# Interface mutations in a nanobody against a type I restriction enzyme R protein N-terminal domain-containing protein

The nanobody covers a largely hydrophobic surface of its target, a bacterial type I restriction enzyme R protein N-terminal domain-containing protein, where a helix lies beside several isoleucine-rich strands. All structures and binding effects described here are computed, not measured.

Target sequence: MTLSTEDQVRDYAKEILGFDEIEENINQGTGQITTFNQLGFKEYSDKPDGWYLPKNMNDVAIILETKSEERDISKQIFIDELIKNIDIISSKYKKTIGILYNGKEIAIYKNKELIRVANKLQHMQ

Starting nanobody: QVQLVESGGGLVQAGGSLRLSCAASGFTFFNFVEAWFRRAPGKEREFVAYIDTLLGTTEYTDSVKGRFTISRDHAKNTVSLQMNSLRPEDTAVYYCAKGPGMITETNAYWGQGTRVTVSA

Co-folded model of the target and the binder:
Amino acid sequence: MTLSTEDQVRDYAKEILGFDEIEENINQGTGQITTFNQLGFKEYSDKPDGWYLPKNMNDVAIILETKSEERDISKQIFIDELIKNIDIISSKYKKTIGILYNGKEIAIYKNKELIRVANKLQHMQ
Amino acid sequence: QVQLVESGGGLVQAGGSLRLSCAASGFTFFNFVEAWFRRAPGKEREFVAYIDTLLGTTEYTDSVKGRFTISRDHAKNTVSLQMNSLRPEDTAVYYCAKGPGMITETNAYWGQGTRVTVSA
């Protein structure tokens, strides 16, 4: 299955990560138009693609940035976007995970340190 | 509260098969890497296999390649380890683990383990 559009990539990640579940103690979701200000990070109009924000600020918070399949997520402009989002939520959370994902490649940051890079291998022989 | 519960262990003769399962509950966590580790008597816990949650890619330690298969059933939110052609040296307590990236003792959730004994 090919996840070619950003909408398809975001919807898949939402389903697999469980960000669409309703939990009283966690503000979580995905979207295109939700600002950090709406999520409780005053004066930031930036819009994350996905979020997992526990009420307990000692727990891990997660920020998701998705791109369409053709985007090279190793480019610094996309990494900088994710790091900015991590910085925003770091005002409330000491433990953060940032995810940059395009349907075939993933990068995971613990706080601002890259801890995982992976891609689908298509070696069928 | 996050809990991982392994099942499917037991006693089996060499050459036999077992299927281990890992069920997650209390999920206030994220699933980026799901893995199996094992601890043989007198040894440190060692990596067996992992599956990447979003990419679906898998890796195995060399000693189990071709014999063990890790898989994920998204609908049931379970991860399984199919163990074929079992050998006495596969005897261990098997643990499932889940974490954000590389699995370590301190950065992941761990199950309590399920015992596998392979008799000659």

Numbering is sequential along each chain and follows no antibody scheme. Initially, binder Phe30 and Phe32 in CDR1 and Pro100 in CDR3 gather around target Ile97. In CDR2, Leu54 lies between the target's helix and strands, Leu55 rests beside it, and Asp52 forms a salt bridge with target Arg116.

## Trial 1: P100L

With P100L in CDR3, the binder is predicted to outperform the starting design. Proline touches only target Ile97, whereas leucine also reaches Ile115, plausibly burying more hydrophobic strand surface. Binder Thr57 also gains contact with target His123. The mutation is carried forward.

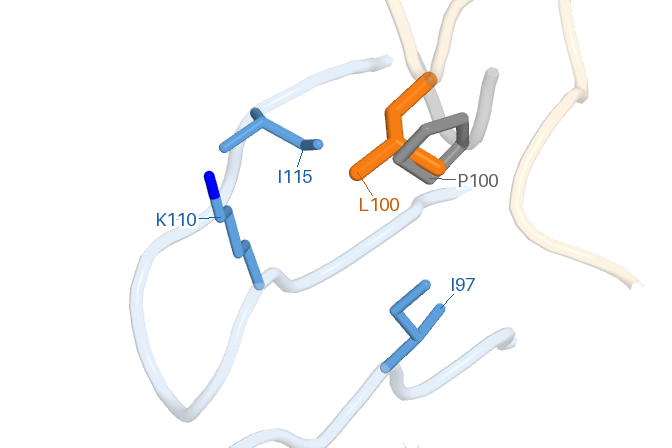
P100L beside target Ile97, Lys110 and Ile115, with the old side chain gray, the new one orange and target residues blue. The close-ups each come from a single predicted structure, whose polar contacts are dashed; only those that persist from model to model count as bonds in the text.

## Trial 2: L100I

The binder is changed by L100I, and predicted binding is impaired. Isoleucine still meets target Ile97 and Ile115, and framework His74 gains a hydrogen bond to the backbone of target Glu15, so the contacts do not explain the loss. Branching nearer the backbone may suit CDR3 less well. Leu100 stays.

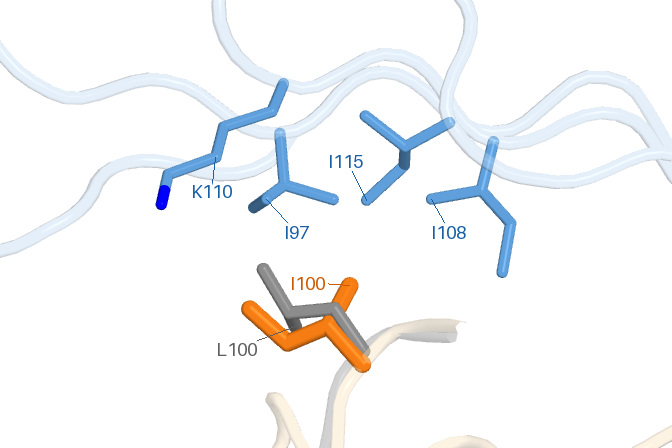
L100I with target Ile97, Ile108, Lys110 and Ile115.

## Trial 3: F32I, L55Y, T57S, G101E

The F32I, L55Y, T57S, G101E variant is expected to lose much of its affinity and is set aside. It cannot be placed reliably on the target, so its contacts are unknown. Beforehand, binder Phe32 lies against target Leu17, Ile99 and Ile108, while binder Leu55 fits between target segments Lys104–Ile106 and Ala118–Lys120. Tyrosine might crowd that space, but its effect is not isolated.

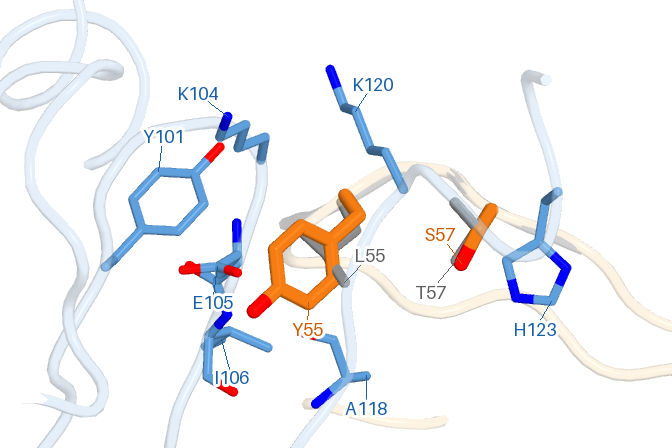
L55Y and T57S laid onto the earlier design's pose, near target Lys104, Ile106, Lys120 and His123.

## Trial 4: F30M, D52H, L54W, L100E

The F30M, D52H, L54W, L100E variant probably binds far less strongly, as modelled, and is not kept. In a shifted pose, binder His52 touches target Val117 in place of the Arg116 salt bridge, and the bulky Trp54 loses the backbone hydrogen bond to target Tyr12. Binder Glu100 gives up target Ile97 and Ile115, which are poor partners for a charge. Any of these changes could contribute.

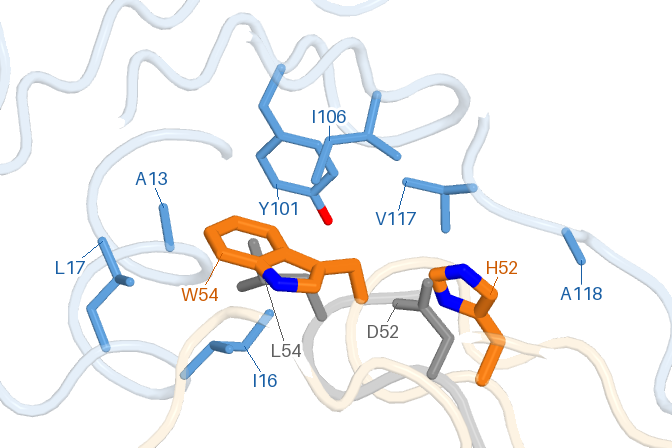
L54W and D52H with target Ile16, Leu17, Tyr101 and Val117.

## Trial 5: F32L, T53V, T104D, N107E

With F32L, T53V, T104D and N107E, the binder is computed to outperform the best design so far, and all four are retained. In CDR3, Glu107 forms a salt bridge with target Lys110, where asparagine has no lasting contact. In CDR1, Leu32 keeps target Ile99 and Ile108 but releases Leu17. Binder Val53 only grazes the helix, Asp104 stays free, and His74 gains a hydrogen bond to the target Glu15 backbone. The new charge pair is a plausible but unproven source of the gain.

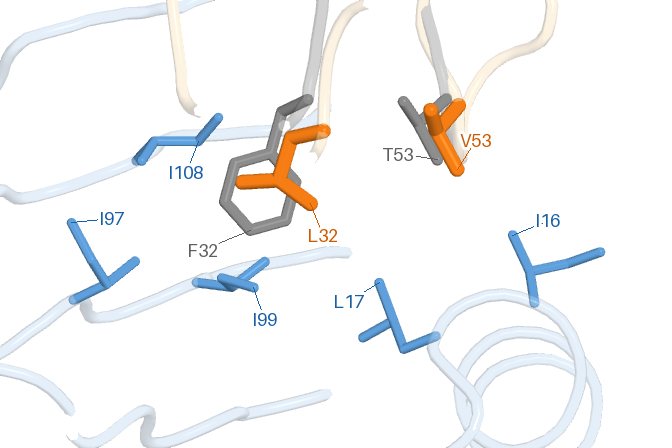
F32L and T53V with target Ile16, Leu17, Ile99 and Ile108.

## Trial 6: L32F, L55Q, T57Q, L100M

The binder is changed by L32F, L55Q, T57Q and L100M. A large predicted impairment follows, with no dependable bound structure, and the set is dropped. Glutamine at CDR2 position 55 puts a polar amide where leucine covers target Ile106 and Ala118. That could be costly, although the other mutations also alter contacting residues.

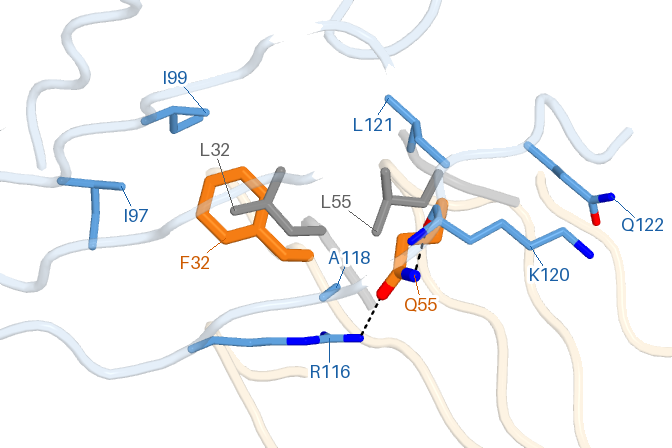
L55Q and L32F with target Ile97, Ile99, Ala118 and Lys120.

## Trial 7: N31Q, T106E, E107D, A108L

The N31Q, T106E, E107D, A108L variant is predicted to lose affinity and is not retained. Binder Asp107 preserves the salt bridge to target Lys110, and binder Phe29 gains contact with target Tyr52. Position 31 in CDR1 and positions 106 and 108 in CDR3 lack stable contacts before and after. The contacts leave this loss unexplained.

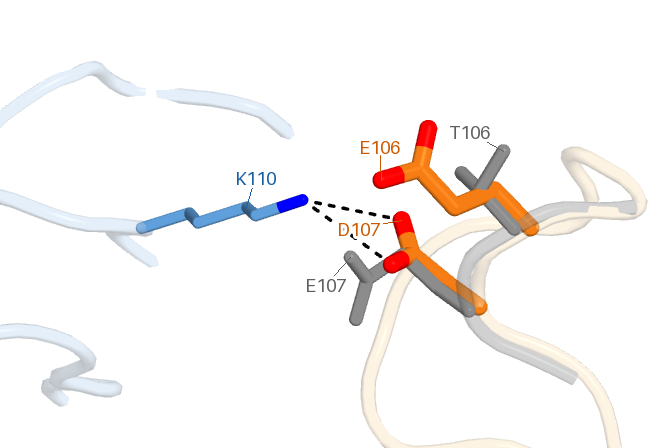
E107D and T106E with target Lys110.

## Trial 8: F30Y, L54Y, L55G, G101D

The F30Y, L54Y, L55G, G101D variant is expected to bind far less strongly and is discarded. No reliable pose emerges. In the best design so far, binder Phe30 sits among target Leu17, Phe19, Ile62 and Ile99, an unpromising setting for a hydroxyl. The mutations also enlarge one closely packed CDR2 leucine and remove the other's side chain, so several causes are possible.

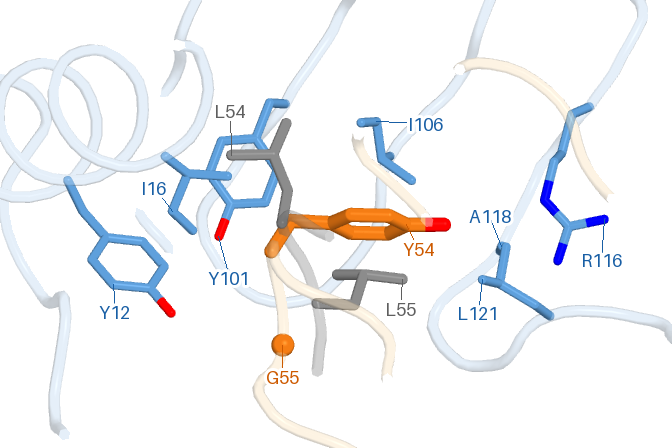
L54Y and L55G with target Tyr12, Ile16, Tyr101 and Ile106.

## Trial 9: L32F, L100P, D104T, E107N

With the reversions L32F, L100P, D104T and E107N, the modelled binder underperforms the best design so far, which stands. Binder Phe32 regains target Leu17 and Ile97, but Pro100 touches only target Ile115, and Asn107 merely brushes target Lys110. The broader aromatic contact apparently fails to offset the CDR3 changes, including the lost salt bridge.

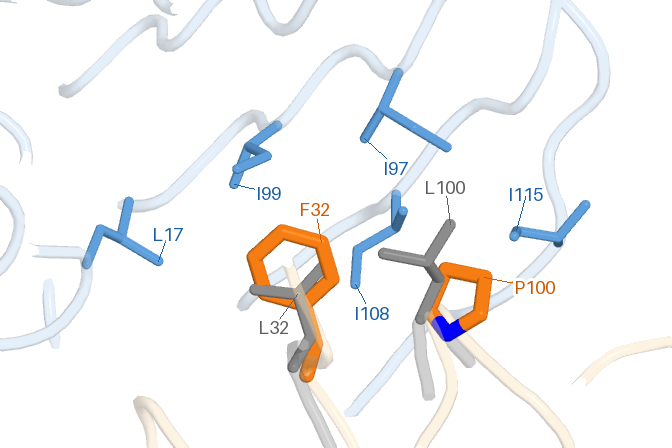
L32F and L100P with target Leu17, Ile97, Ile108 and Ile115.

## Trial 10: N31L, D52A, G101A, M102L

The binder receives N31L, D52A, G101A and M102L, and computed binding weakens. The pose shifts as CDR3 engages a strand: Ala101 meets target Ile115 and Val117 and forms a backbone hydrogen bond with Ala118, while binder Leu102 reaches target Ala118 and Lys120. CDR2, however, loses its salt bridge to target Arg116 and some packing by binder Leu55 and Thr57. These losses may outweigh the gains, and nothing is kept.

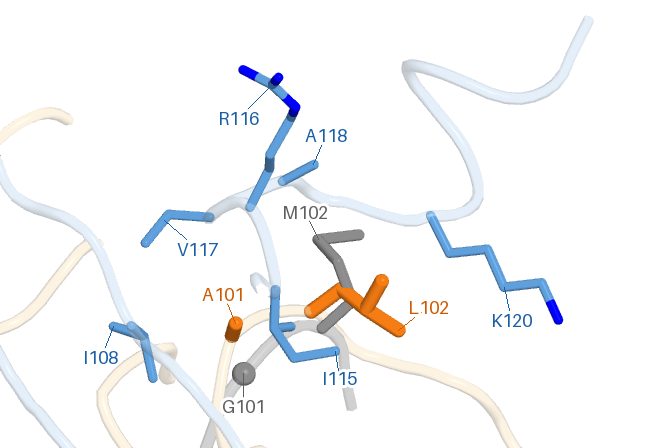
G101A and M102L with target Ile115, Val117, Ala118 and Lys120.

## Trial 11: M102L

The M102L variant is expected to keep roughly the affinity of the best design so far. Methionine at this CDR3 position has no persistent contact, and leucine only skims target Arg116. This suggests that M102L alone does not account for the preceding loss. Met102 remains.

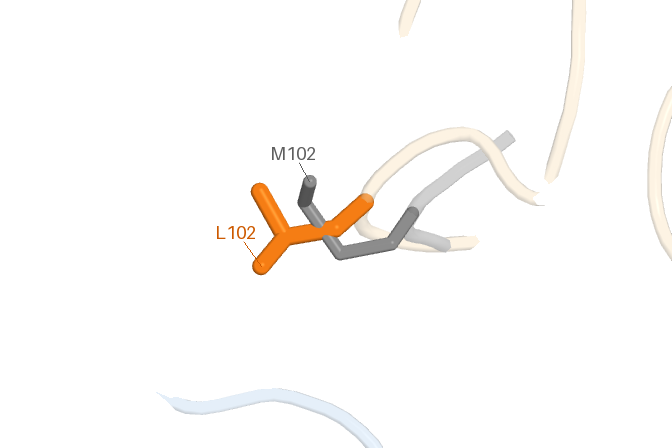
M102L, with no target residue near enough to be drawn.

## Trial 12: L54Y

The L54Y variant probably binds far less strongly, according to the prediction, and has no trustworthy pose. Binder Leu54 nestles among target Tyr12, Ala13, Ile16, Leu17, Tyr101 and Ile106, with its backbone hydrogen-bonded to both tyrosines. A longer, rigid ring with a polar tip likely fits this pocket poorly, consistent with the earlier losses in variants carrying tyrosine or tryptophan here. Leu54 is kept.

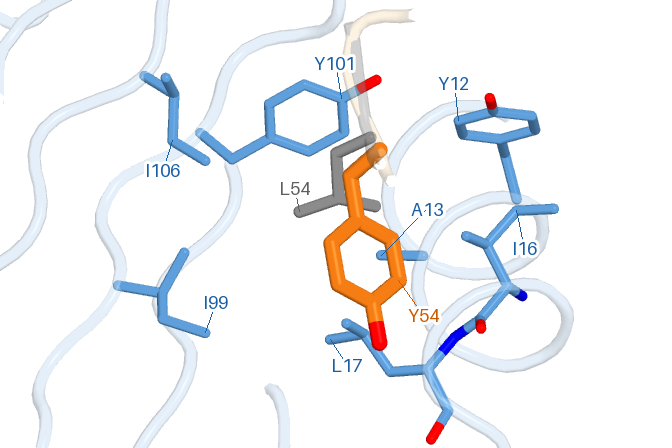
L54Y laid onto the earlier design's pose, among target Tyr12, Ile16, Leu17, Tyr101 and Ile106.

## Trial 13: D52P

With D52P, the binder is predicted to underperform the best design so far. Proline cannot pair with target Arg116, and its CDR2 neighbours loosen: Leu54 loses target Leu17 and the hydrogen bond to Tyr12, and binder Leu55 loses target Ala118. Both the missing charge and a constrained backbone may matter, despite a new contact between binder Leu100 and target Val60. Asp52 stays.

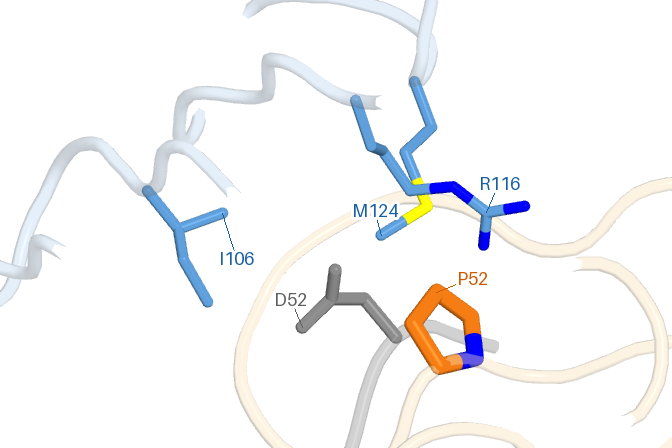
D52P with target Ile106, Arg116 and Met124.

## Trial 14: F30V, D52E, L55F, G101D

The binder is changed by F30V, D52E, L55F and G101D. Predicted binding is severely impaired, and the set is rejected. Binder Glu52 still pairs with target Arg116, Phe55 retains leucine's partners, and Asp104 gains a salt bridge to target Lys110. However, the smaller Val30 loses target Ile99, and binder Leu54 and Thr57 lose target Ala13 and Lys120, respectively. Poorer packing is possible, but the contacts hardly explain so large a loss.

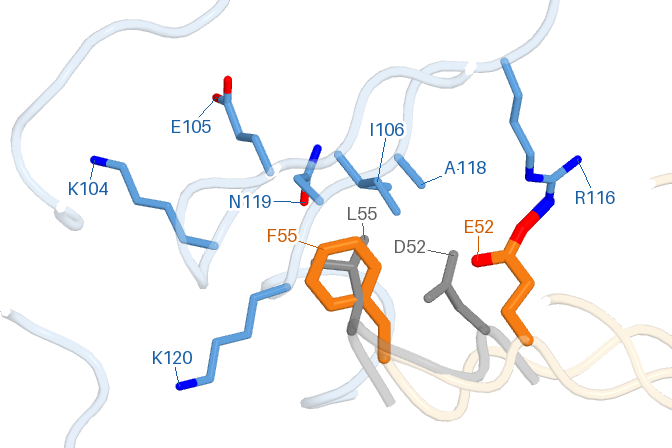
L55F and D52E with target Lys104, Ile106, Arg116 and Lys120.

## Trial 15: L32W, Y50Q, T57Y, M102Q

The L32W, Y50Q, T57Y, M102Q variant is computed to lose a great deal of affinity and is not adopted. Binder Trp32 spreads over more of the isoleucine patch, and Tyr57 hydrogen-bonds to the backbone of target Asn119 and Lys120. Meanwhile, binder Phe30 loses target Leu17, Leu54 its packing against target Tyr12, and His74 its bond to target Glu15. The larger rings may gain contacts at their neighbours' expense.

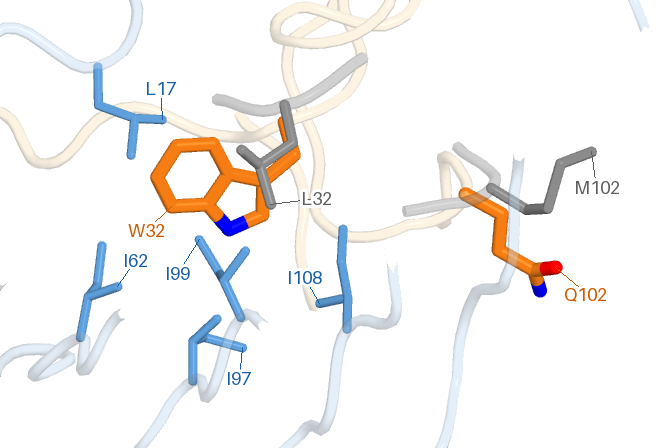
L32W and M102Q with target Leu17, Ile62, Ile97, Ile99 and Ile108.

## Trial 16: N31S, G101S, I103V, A108L

The N31S, G101S, I103V, A108L variant probably binds more strongly, as modelled, and is carried forward. In CDR3, Ser101 lightly touches target Ile115 and Arg116, while the other three positions remain without stable contacts. Elsewhere, binder Phe30 adds target Ile97, Leu100 regains target Ile115, and the His74 hydrogen bond moves from the backbone of target Glu15 to its side chain. The benefit may be indirect, through loop positioning, and cannot be assigned to one mutation.

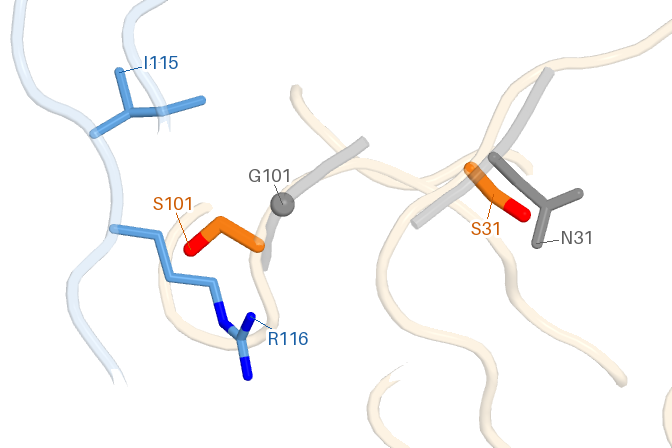
G101S and N31S with target Ile115 and Arg116.

## Trial 17: E107D

With E107D, the binder is predicted to perform about as well as the best design so far. Either carboxylate reaches target Lys110 from CDR3, suggesting that side-chain length matters little here and that E107D alone is unlikely to explain trial 7. Glu107 is retained.

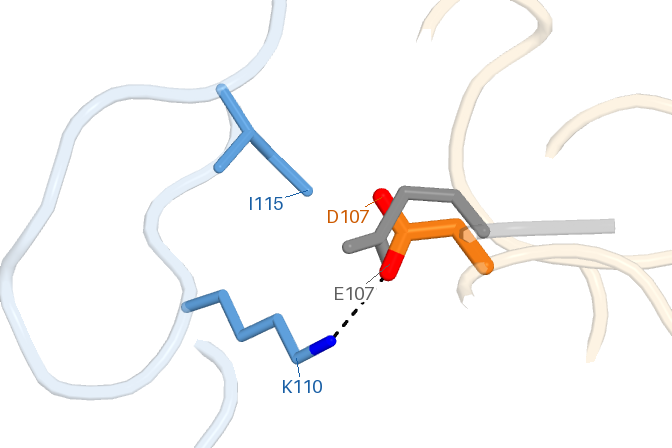
E107D with target Lys110 and Ile115.

## Trial 18: F30L, L32K, V53L, L100T

The binder takes on F30L, L32K, V53L and L100T. Computed binding falls sharply, no credible pose is found, and the set is dropped. Lysine brings a charge to where binder Leu32 meets target Ile99 and Ile108, while Leu30 and Thr100 offer less nonpolar surface to the patch around target Ile97. Their separate effects are unresolved.

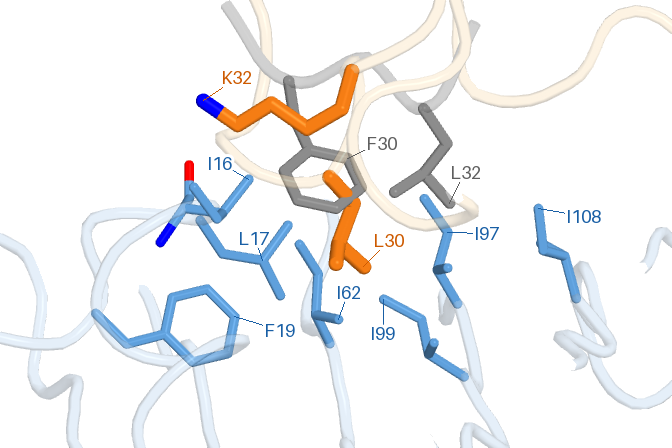
F30L and L32K laid onto the earlier design's pose, near target Leu17, Ile62, Ile97, Ile99 and Ile108.

## The final design and what the target favors

The best design overall comes from trial 16 and carries N31S, F32L, T53V, P100L, G101S, I103V, T104D, N107E and A108L. It is predicted to bind far better than the starting nanobody, with moderate confidence in the modelled interface.

Final sequence: QVQLVESGGGLVQAGGSLRLSCAASGFTFFSLVEAWFRRAPGKEREFVAYIDVLLGTTEYTDSVKGRFTISRDHAKNTVSLQMNSLRPEDTAVYYCAKGLSMVDETELYWGQGTRVTVSA

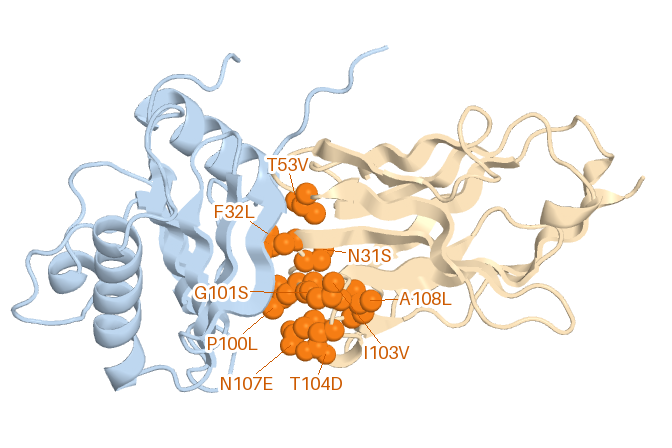
The final complex, with the target pale blue, the binder pale orange and side chains that differ from the start as orange spheres.

The predictions favor a hydrophobic centre of closely fitted side chains. Binder Leu54 fills the pocket between helix and strands, with Leu55 alongside, while Phe30, Leu32 and Leu100 cover the target's isoleucines. Single mutations support leucine over tyrosine at position 54, and over proline or isoleucine at 100. The preferences at 30, 32 and 55 rest on combined mutations and are less certain.

Around that centre, the predictions favor acidic partners for the target's basic residues: binder Asp52 for target Arg116, and glutamate or aspartate at binder position 107 for target Lys110. They disfavor variants that lose these pairs, put aromatic rings at 54 or 55, or bring charge to 32 or 100. Added contacts appear to be of little use when they disturb the existing CDR1 and CDR2 packing.